# Mutating a minibinder against hemerythrin

The target is a bacterial hemerythrin.

Target sequence: MAIIWTEDLSTGVSQIDEQHKELFKRVNDLIAACSKGKGREEIVKVMDFLGEYVVMHFGAEEKYMQDNDFPGYRAHKEQHDGFVTEFNEVKRKMEQNGPTVDLVVKINHFLIDWLINHIKKTDKVLGAFLKNKI

Starting binder: SLSPPEIKLENTLSDIEIVEVWLDVLEMELENTDDPEDKKIVEKMIKKVKKKLKKLEKKKKKLLKEVKSE

Backbone model:
Amino acid sequence: MAIIWTEDLSTGVSQIDEQHKELFKRVNDLIAACSKGKGREEIVKVMDFLGEYVVMHFGAEEKYMQDNDFPGYRAHKEQHDGFVTEFNEVKRKMEQNGPTVDLVVKINHFLIDWLINHIKKTDKVLGAFLKNKI
Amino acid sequence: SLSPPEIKLENTLSDIEIVEVWLDVLEMELENTDDPEDKKIVEKMIKKVKKKLKKLEKKKKKLLKEVKSE
């Protein structure tokens, strides 16, 4: 298991935290599929499974932001949209080229870097805002 | 509120965590890679990541001194 959710990643909002735990699980499934040498078609199915959850999770966060007039909504949504764009590009490369080591290393770095930075730097800010909005 | 060196320290600690996770994944990939050319790709990246981690640990040490002197 490559990515582990720890308490220092908690946003203080339990539904967001549970979704982050599921997101980590799906990212780890992709990392494992690539490491075990699964075929291109199976890896793309795992990427689809991850991508579907990502879109749902981003939608849930964006709804929290809109329902509570979060002043950082536009900047936060731009990060979400940027991830989706990049994720779809790397999925396209996986579909076209298959799981070369160079591509696998790039995908793993992208997912790890983005996910931890996003949680620590933006989702925790949203969580703190939601707890104080009341 | 956090002072400027405290903010820089938090960012550096986050960067270290990211780099440590990335290194763990790369080492797992190396263990599962048999092809010599693929091993070279992974080993080259591990080397780059270890250099980055060393620079971040040095930055952390400097920032800890700055936070303590405030």
């Amino acid at each position: 298991m490559a990515i582990i959710w720890t308490e220092d990643l908690s946003t203080g909002v339990s539904q967001i935290d549970e979704q982050h735990k599921e997101l980590f699980k799906r990212v780890n499934d992709l990392i494992a599929a690539c490491s075990k040498g699964k075929g291109r078609e199976e890896i793309v199915k795992v990427m689809d499974f991850l991508g579907e959850y990502v879109v749902m999770h981003f939608g849930a966060e964006e709804k929290y932001m809109q329902d509570n007039d979060f002043p950082g909504y536009r900047a936060h949504k731009e990060q979400h949209d940027g991830f989706v764009t990049e994720f779809n590009e790397v999925k396209r490369k996986m579909e076209q080229n298959g799981p070369t080591v160079d591509l696998v290393v790039k995908i793993n770095h992208f997912l790890i870097d983005w996910l931890i930075n996003h949680i620590k730097k933006t989702d925790k800010v949203l969580g703190a805002f939601l707890k104080n909005k009341i | 509120s956090l002072s400027p060196p405290e903010i820089k320290l938090e960012n550096t600690l986050s960067d270290i965590e990211i780099v440590e996770v990335w290194l763990d994944v790369l080492e797992m990939e190396l263990e599962n890679t048999d092809d010599p050319e693929d091993k070279k790709i992974v080993e080259k990246m591990i080397k780059k990541v270890k250099k980055k981690l060393k620079k971040l640990e040095k930055k952390k040490k400097k920032l800890l001194k700055e936070v303590k002197s405030e």

Every structure and binding outcome here comes from a prediction, and none was measured.

## Trp22 to Phe, Val25 to Leu

Together, these mutations were predicted to impair binding. In the binder's first helix, Trp22 had rested on target His109, and Val25 on target Ile31, Asn108 and Ile112. The variant could not be placed reliably, leaving the cause open.

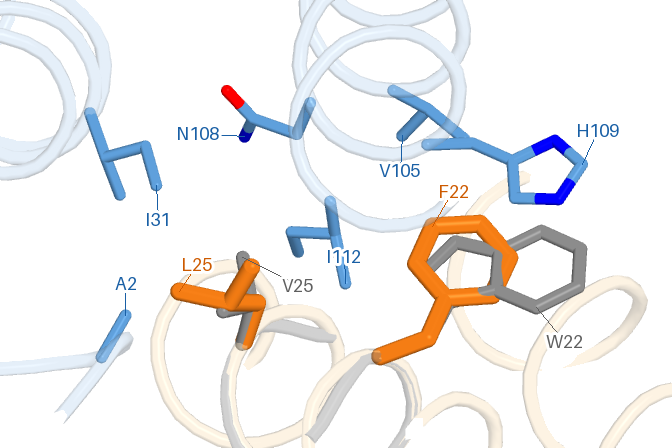
Trp22 to Phe and Val25 to Leu overlaid on the earlier pose near target His109 and Ile112, with old side chains gray, new ones orange and target residues blue. Each close-up shows one of several predicted models, with close polar atoms joined by dashes; the text follows the consensus of the predictions, so the two can differ.

## Glu17 to Gln, Asn32 to Ser

Computed binding went down. Binder Glu17 had formed a salt bridge with target Lys120, and Asn32 a hydrogen bond with target Ser35. Neutral glutamine cannot keep a salt bridge, a plausible cost, but the variant's pose was uncertain.

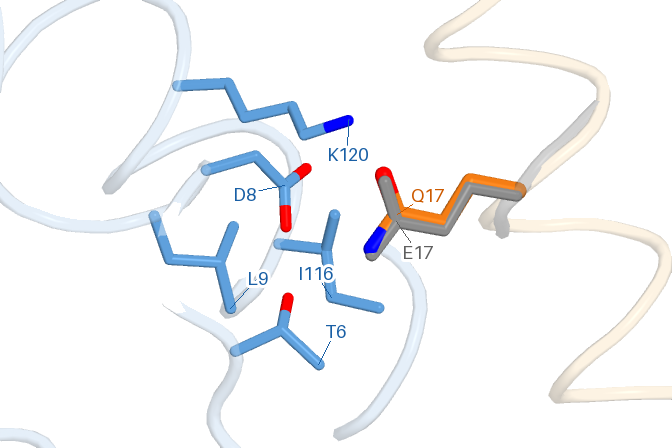
Glu17 to Gln overlaid on the earlier pose, near target Asp8 and Lys120.

## Ile18 to Val, Ser69 to Ala

The modelled interaction got stronger, and this variant became the parent sequence. Binder Ile18 had touched target Ile116, while the smaller valine also met Asp113. Nearby, binder Ser14 gained a hydrogen bond to target Asn117. Position 69 made no lasting contact, so valine is the likelier contributor, though it was not tested alone.

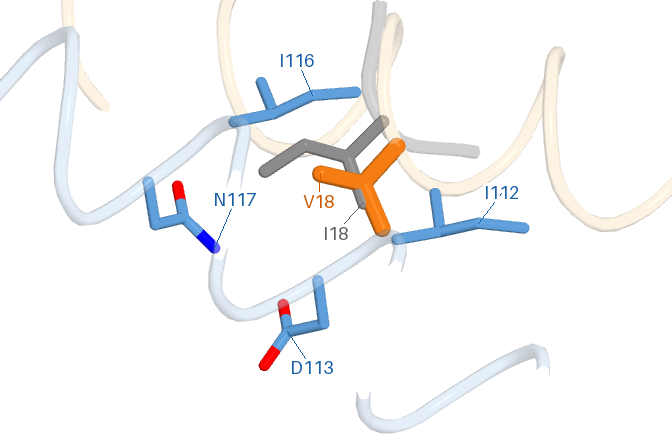
Ile18 to Val beside target Asp113 and Ile116.

## Asp15 to Glu, Trp22 to Asn

The predicted effect was neutral, so the parent sequence stayed. Binder Glu15 lost the salt bridge that aspartate had made with target Lys121. Asn22 still touched target His109 and Ile112, suggesting that a large ring was not essential there.

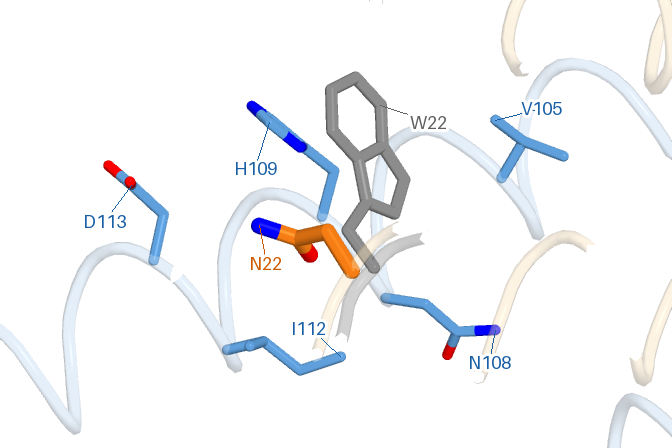
Trp22 to Asn beside target His109 and Ile112.

## Glu17 to Phe, Asp38 to Met

This pair was predicted to impair binding severely, and no dependable pose emerged. Binder Glu17 had paired with target Lys120, and Asp38, in the second helix, had leaned on target Val101. Both acids became hydrophobic, and either mutation could be responsible.

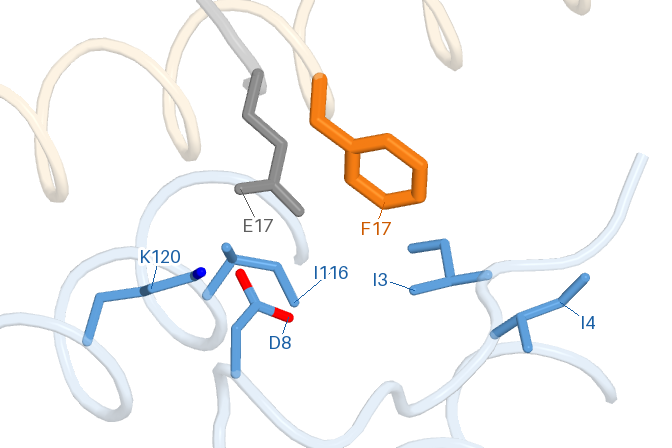
Glu17 to Phe near target Ile116 and Lys120.

## Ile41 to Leu

On its own, this mutation had a negative predicted effect. Ile41, in the binder's second helix, had sat against target Val101. Leucine is the same size but branches farther from the backbone, so shape may matter, although the pose was too uncertain to show how.

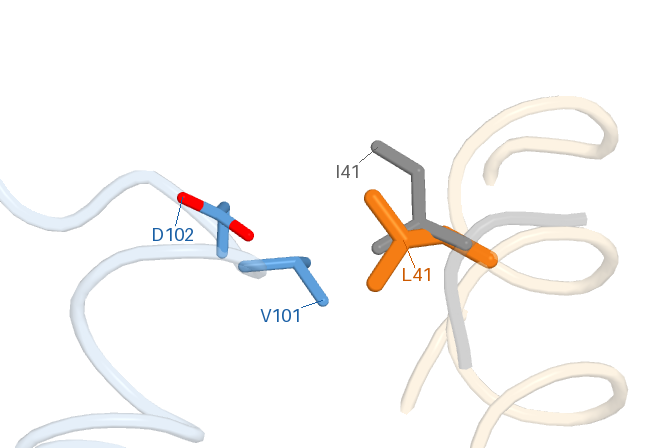
Ile41 to Leu near target Val101 and Asp102.

## Met45 to Tyr

Computed binding went up sharply, and the mutation entered the parent sequence. Binder Met45 had touched target Val105. Tyrosine kept that contact, reached target Lys106 and hydrogen-bonded to Asp102. A ring tipped with a hydroxyl seems well suited to this partly greasy, partly charged patch. In the binder's other helix, Asn11 gained a hydrogen bond to target Lys121, and Trp22 one to the backbone of target Val105.

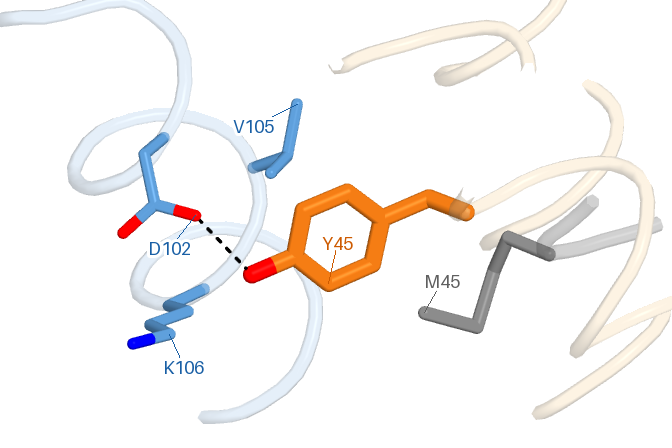
Met45 to Tyr among target Asp102, Val105 and Lys106.

## Val18 to Phe, Val21 to Ala

The modelled interaction got much weaker. Binder Val18 had fitted against target Asp113 and Ile116, and Val21 against target Ile3 and Ile112. Phenylalanine may crowd one site while alanine underfills the other, but without a trustworthy pose this remains a guess.

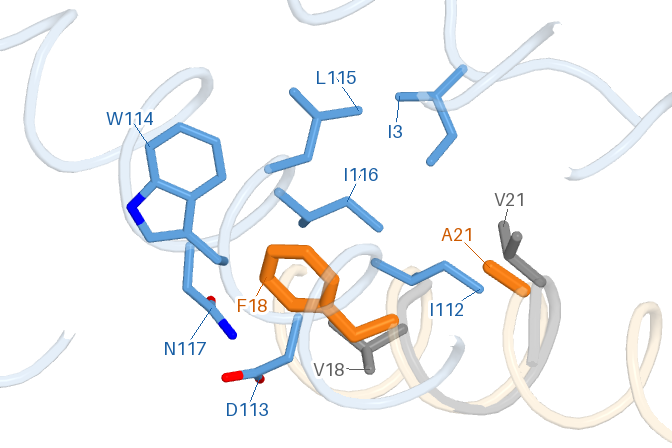
Val18 to Phe and Val21 to Ala overlaid on the earlier pose, near target Ile3, Ile112 and Ile116.

## Glu17 to Val, Asp38 to Ser

The predicted effect was strongly negative, with no clear placement on the target. Valine cannot reproduce binder Glu17's salt bridge to target Lys120, and serine offers less surface than Asp38 had against target Val101. Their separate effects are unknown.

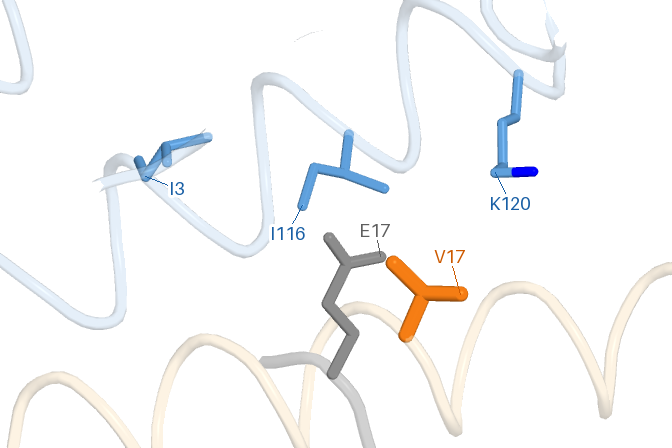
Glu17 to Val near target Ile116 and Lys120.

## Ser14 to Ala, Trp22 to Tyr

Computed binding held about level, and neither mutation was kept. Like serine, binder Ala14 touched target Lys121. Tyr22 preserved tryptophan's hydrogen bond to the backbone of target Val105 and its contact with His109, perhaps enough to tolerate losing the packing against Val105 and Ile112.

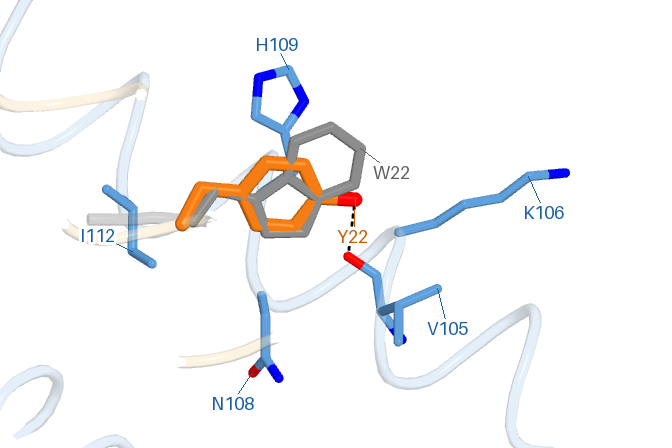
Trp22 to Tyr beside target Val105 and His109.

## Glu17 to Lys, Tyr45 to Trp

These mutations were predicted to impair binding greatly. Binder Lys17 only grazed target Lys120, putting a like charge where the salt bridge had been. Trp45 still lay on target Val105 and Lys106 but lost the hydrogen bond to Asp102. Either loss could account for the drop.

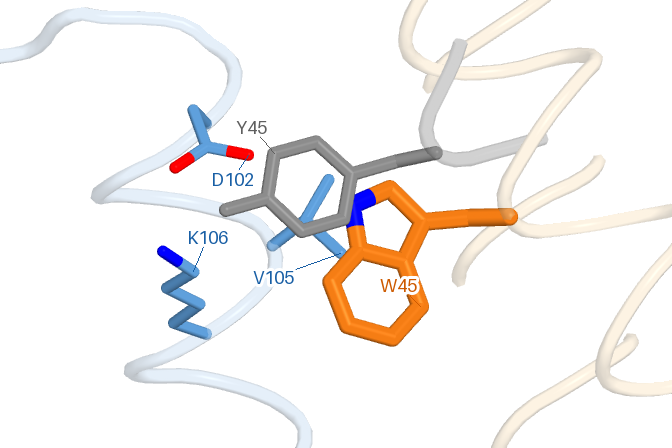
Tyr45 to Trp among target Asp102, Val105 and Lys106.

## Asn11 to Phe, Glu29 to Ala

Computed binding fell steeply, and the binder's position became uncertain. Phenylalanine cannot make binder Asn11's hydrogen bond to target Lys121. Glu29 had only brushed target Cys34, Gly39, Val104 and Asn108, though that does not rule out a cost from replacing it.

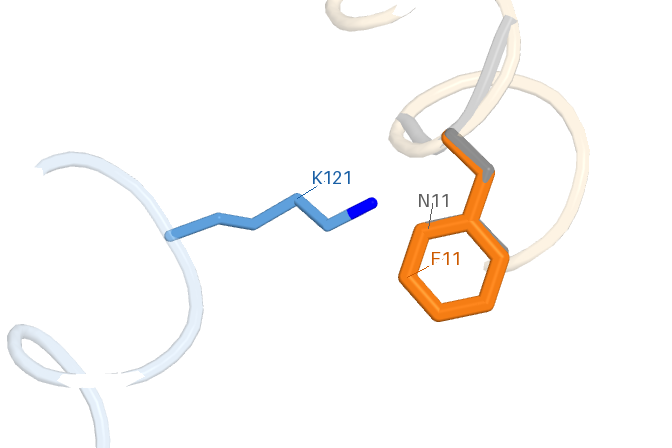
Asn11 to Phe overlaid on the earlier pose, near target Lys121.

## Asp15 to Asn, Asn32 to His

This pair was predicted to improve binding and joined the parent sequence. Binder Asp15 had scarcely reached target Asn117, whereas Asn15 hydrogen-bonded to it, as did Ser14. Binder Asn32 had bonded to the backbone of target Cys34 and touched Gly37. Histidine bonded to the backbone of Ser35 instead and lay against both Lys36 and Gly37. Better polar pairing at either site may explain the gain.

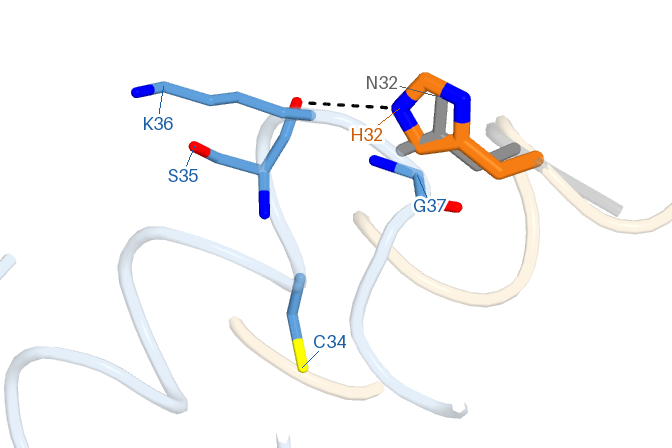
Asn32 to His beside target Cys34, Ser35, Lys36 and Gly37.

## Glu29 to Ile

The modelled interaction became far weaker. Isoleucine packed against target Ser35 and Val104, where binder Glu29 had made only glancing contacts. Yet binder Asn11 and Ser14 lost hydrogen bonds to target Lys121 and Asn117, respectively. The new packing may have shifted the helix at the expense of its far end.

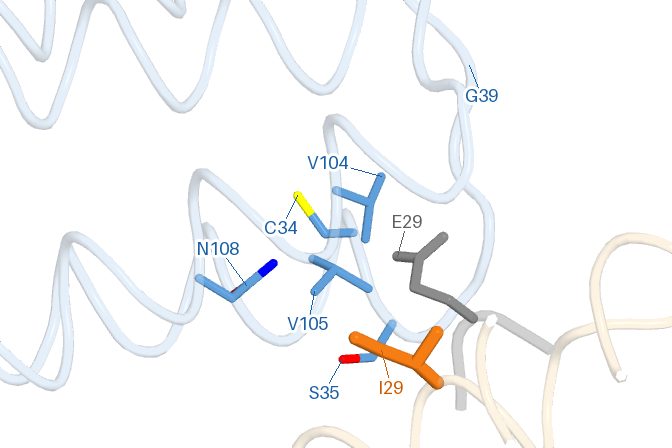
Glu29 to Ile beside target Ser35 and Val104.

## Ser14 to Ala, Val21 to Lys

The predicted effect was negative. Alanine gave up the hydrogen bonds binder Ser14 now made to target Asn117 and Lys121. Binder Lys21 kept valine's contact with target Ile3, traded Ile112 for Ile116 and bonded to the backbone of Ile4. Ala14 had been tolerated earlier, which hints that the charge among isoleucines hurt, but serine had more to lose this time.

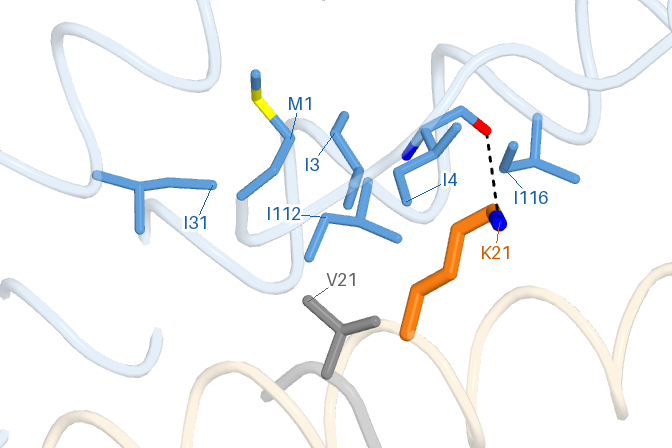
Val21 to Lys among target Ile3, Ile4, Ile112 and Ile116.

## Ile41 to Leu, Lys61 to Ala

Computed binding went down a long way. Binder Leu41 touched target Val101 and Asp102 just as isoleucine had, and position 61 stayed off the interface. Binder Asn11 and Asn15 lost their hydrogen bonds to the target, which the local contacts do not explain.

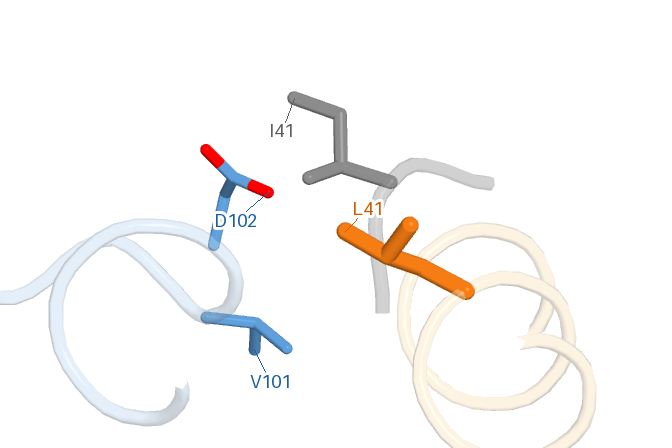
Ile41 to Leu beside target Val101 and Asp102.

## Asn11 to Asp, Ile41 to Leu

The predicted effect was heavily negative. Binder Asp11 turned a hydrogen bond with target Lys121 into a salt bridge, but Leu41 lost touch with target Val101, and binder Asp38 lost its salt bridge to target Arg40. Leucine is the likelier cause, having lowered computed binding alone.

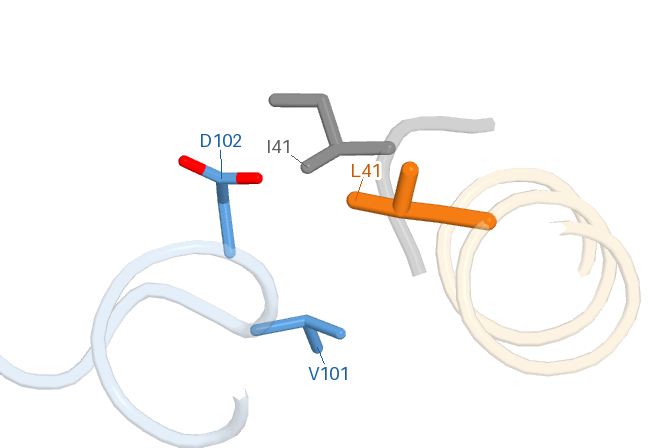
Ile41 to Leu near target Val101 and Asp102.

## What this target wants

The best design carried Asp15 to Asn, Ile18 to Val, Asn32 to His, Met45 to Tyr and Ser69 to Ala. It had a confidently modelled interface and was predicted to bind far better than the starting binder.

Final binder: SLSPPEIKLENTLSNIEVVEVWLDVLEMELEHTDDPEDKKIVEKYIKKVKKKLKKLEKKKKKLLKEVKAE

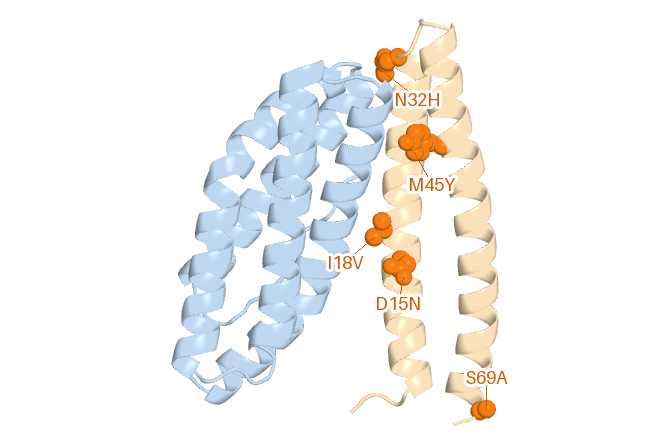
The final complex, with the target pale blue, the binder pale orange and side chains that differ from the start as orange spheres.

The predictions favor compact hydrophobic side chains in the middle of the binder's first helix, with valines at 18, 21 and 25 covering target Ile116, Ile112 and Ile31. Polar groups flank them: Asn11, Ser14 and Asn15 for target Asn117 and Lys121, Glu17 for target Lys120, and His32 for the backbone of target Ser35. Binder position 22 appears more forgiving.

In the second helix, they favor Asp38 near target Arg40, Ile41 on target Val101 and, most clearly, Tyr45, which combines packing on target Val105 with a hydrogen bond to Asp102.

They argue against leucine at binder position 41 and isoleucine at 29, each of which lowered computed binding alone. Every variant that replaced Glu17 was also predicted to bind worse, though always alongside a second mutation.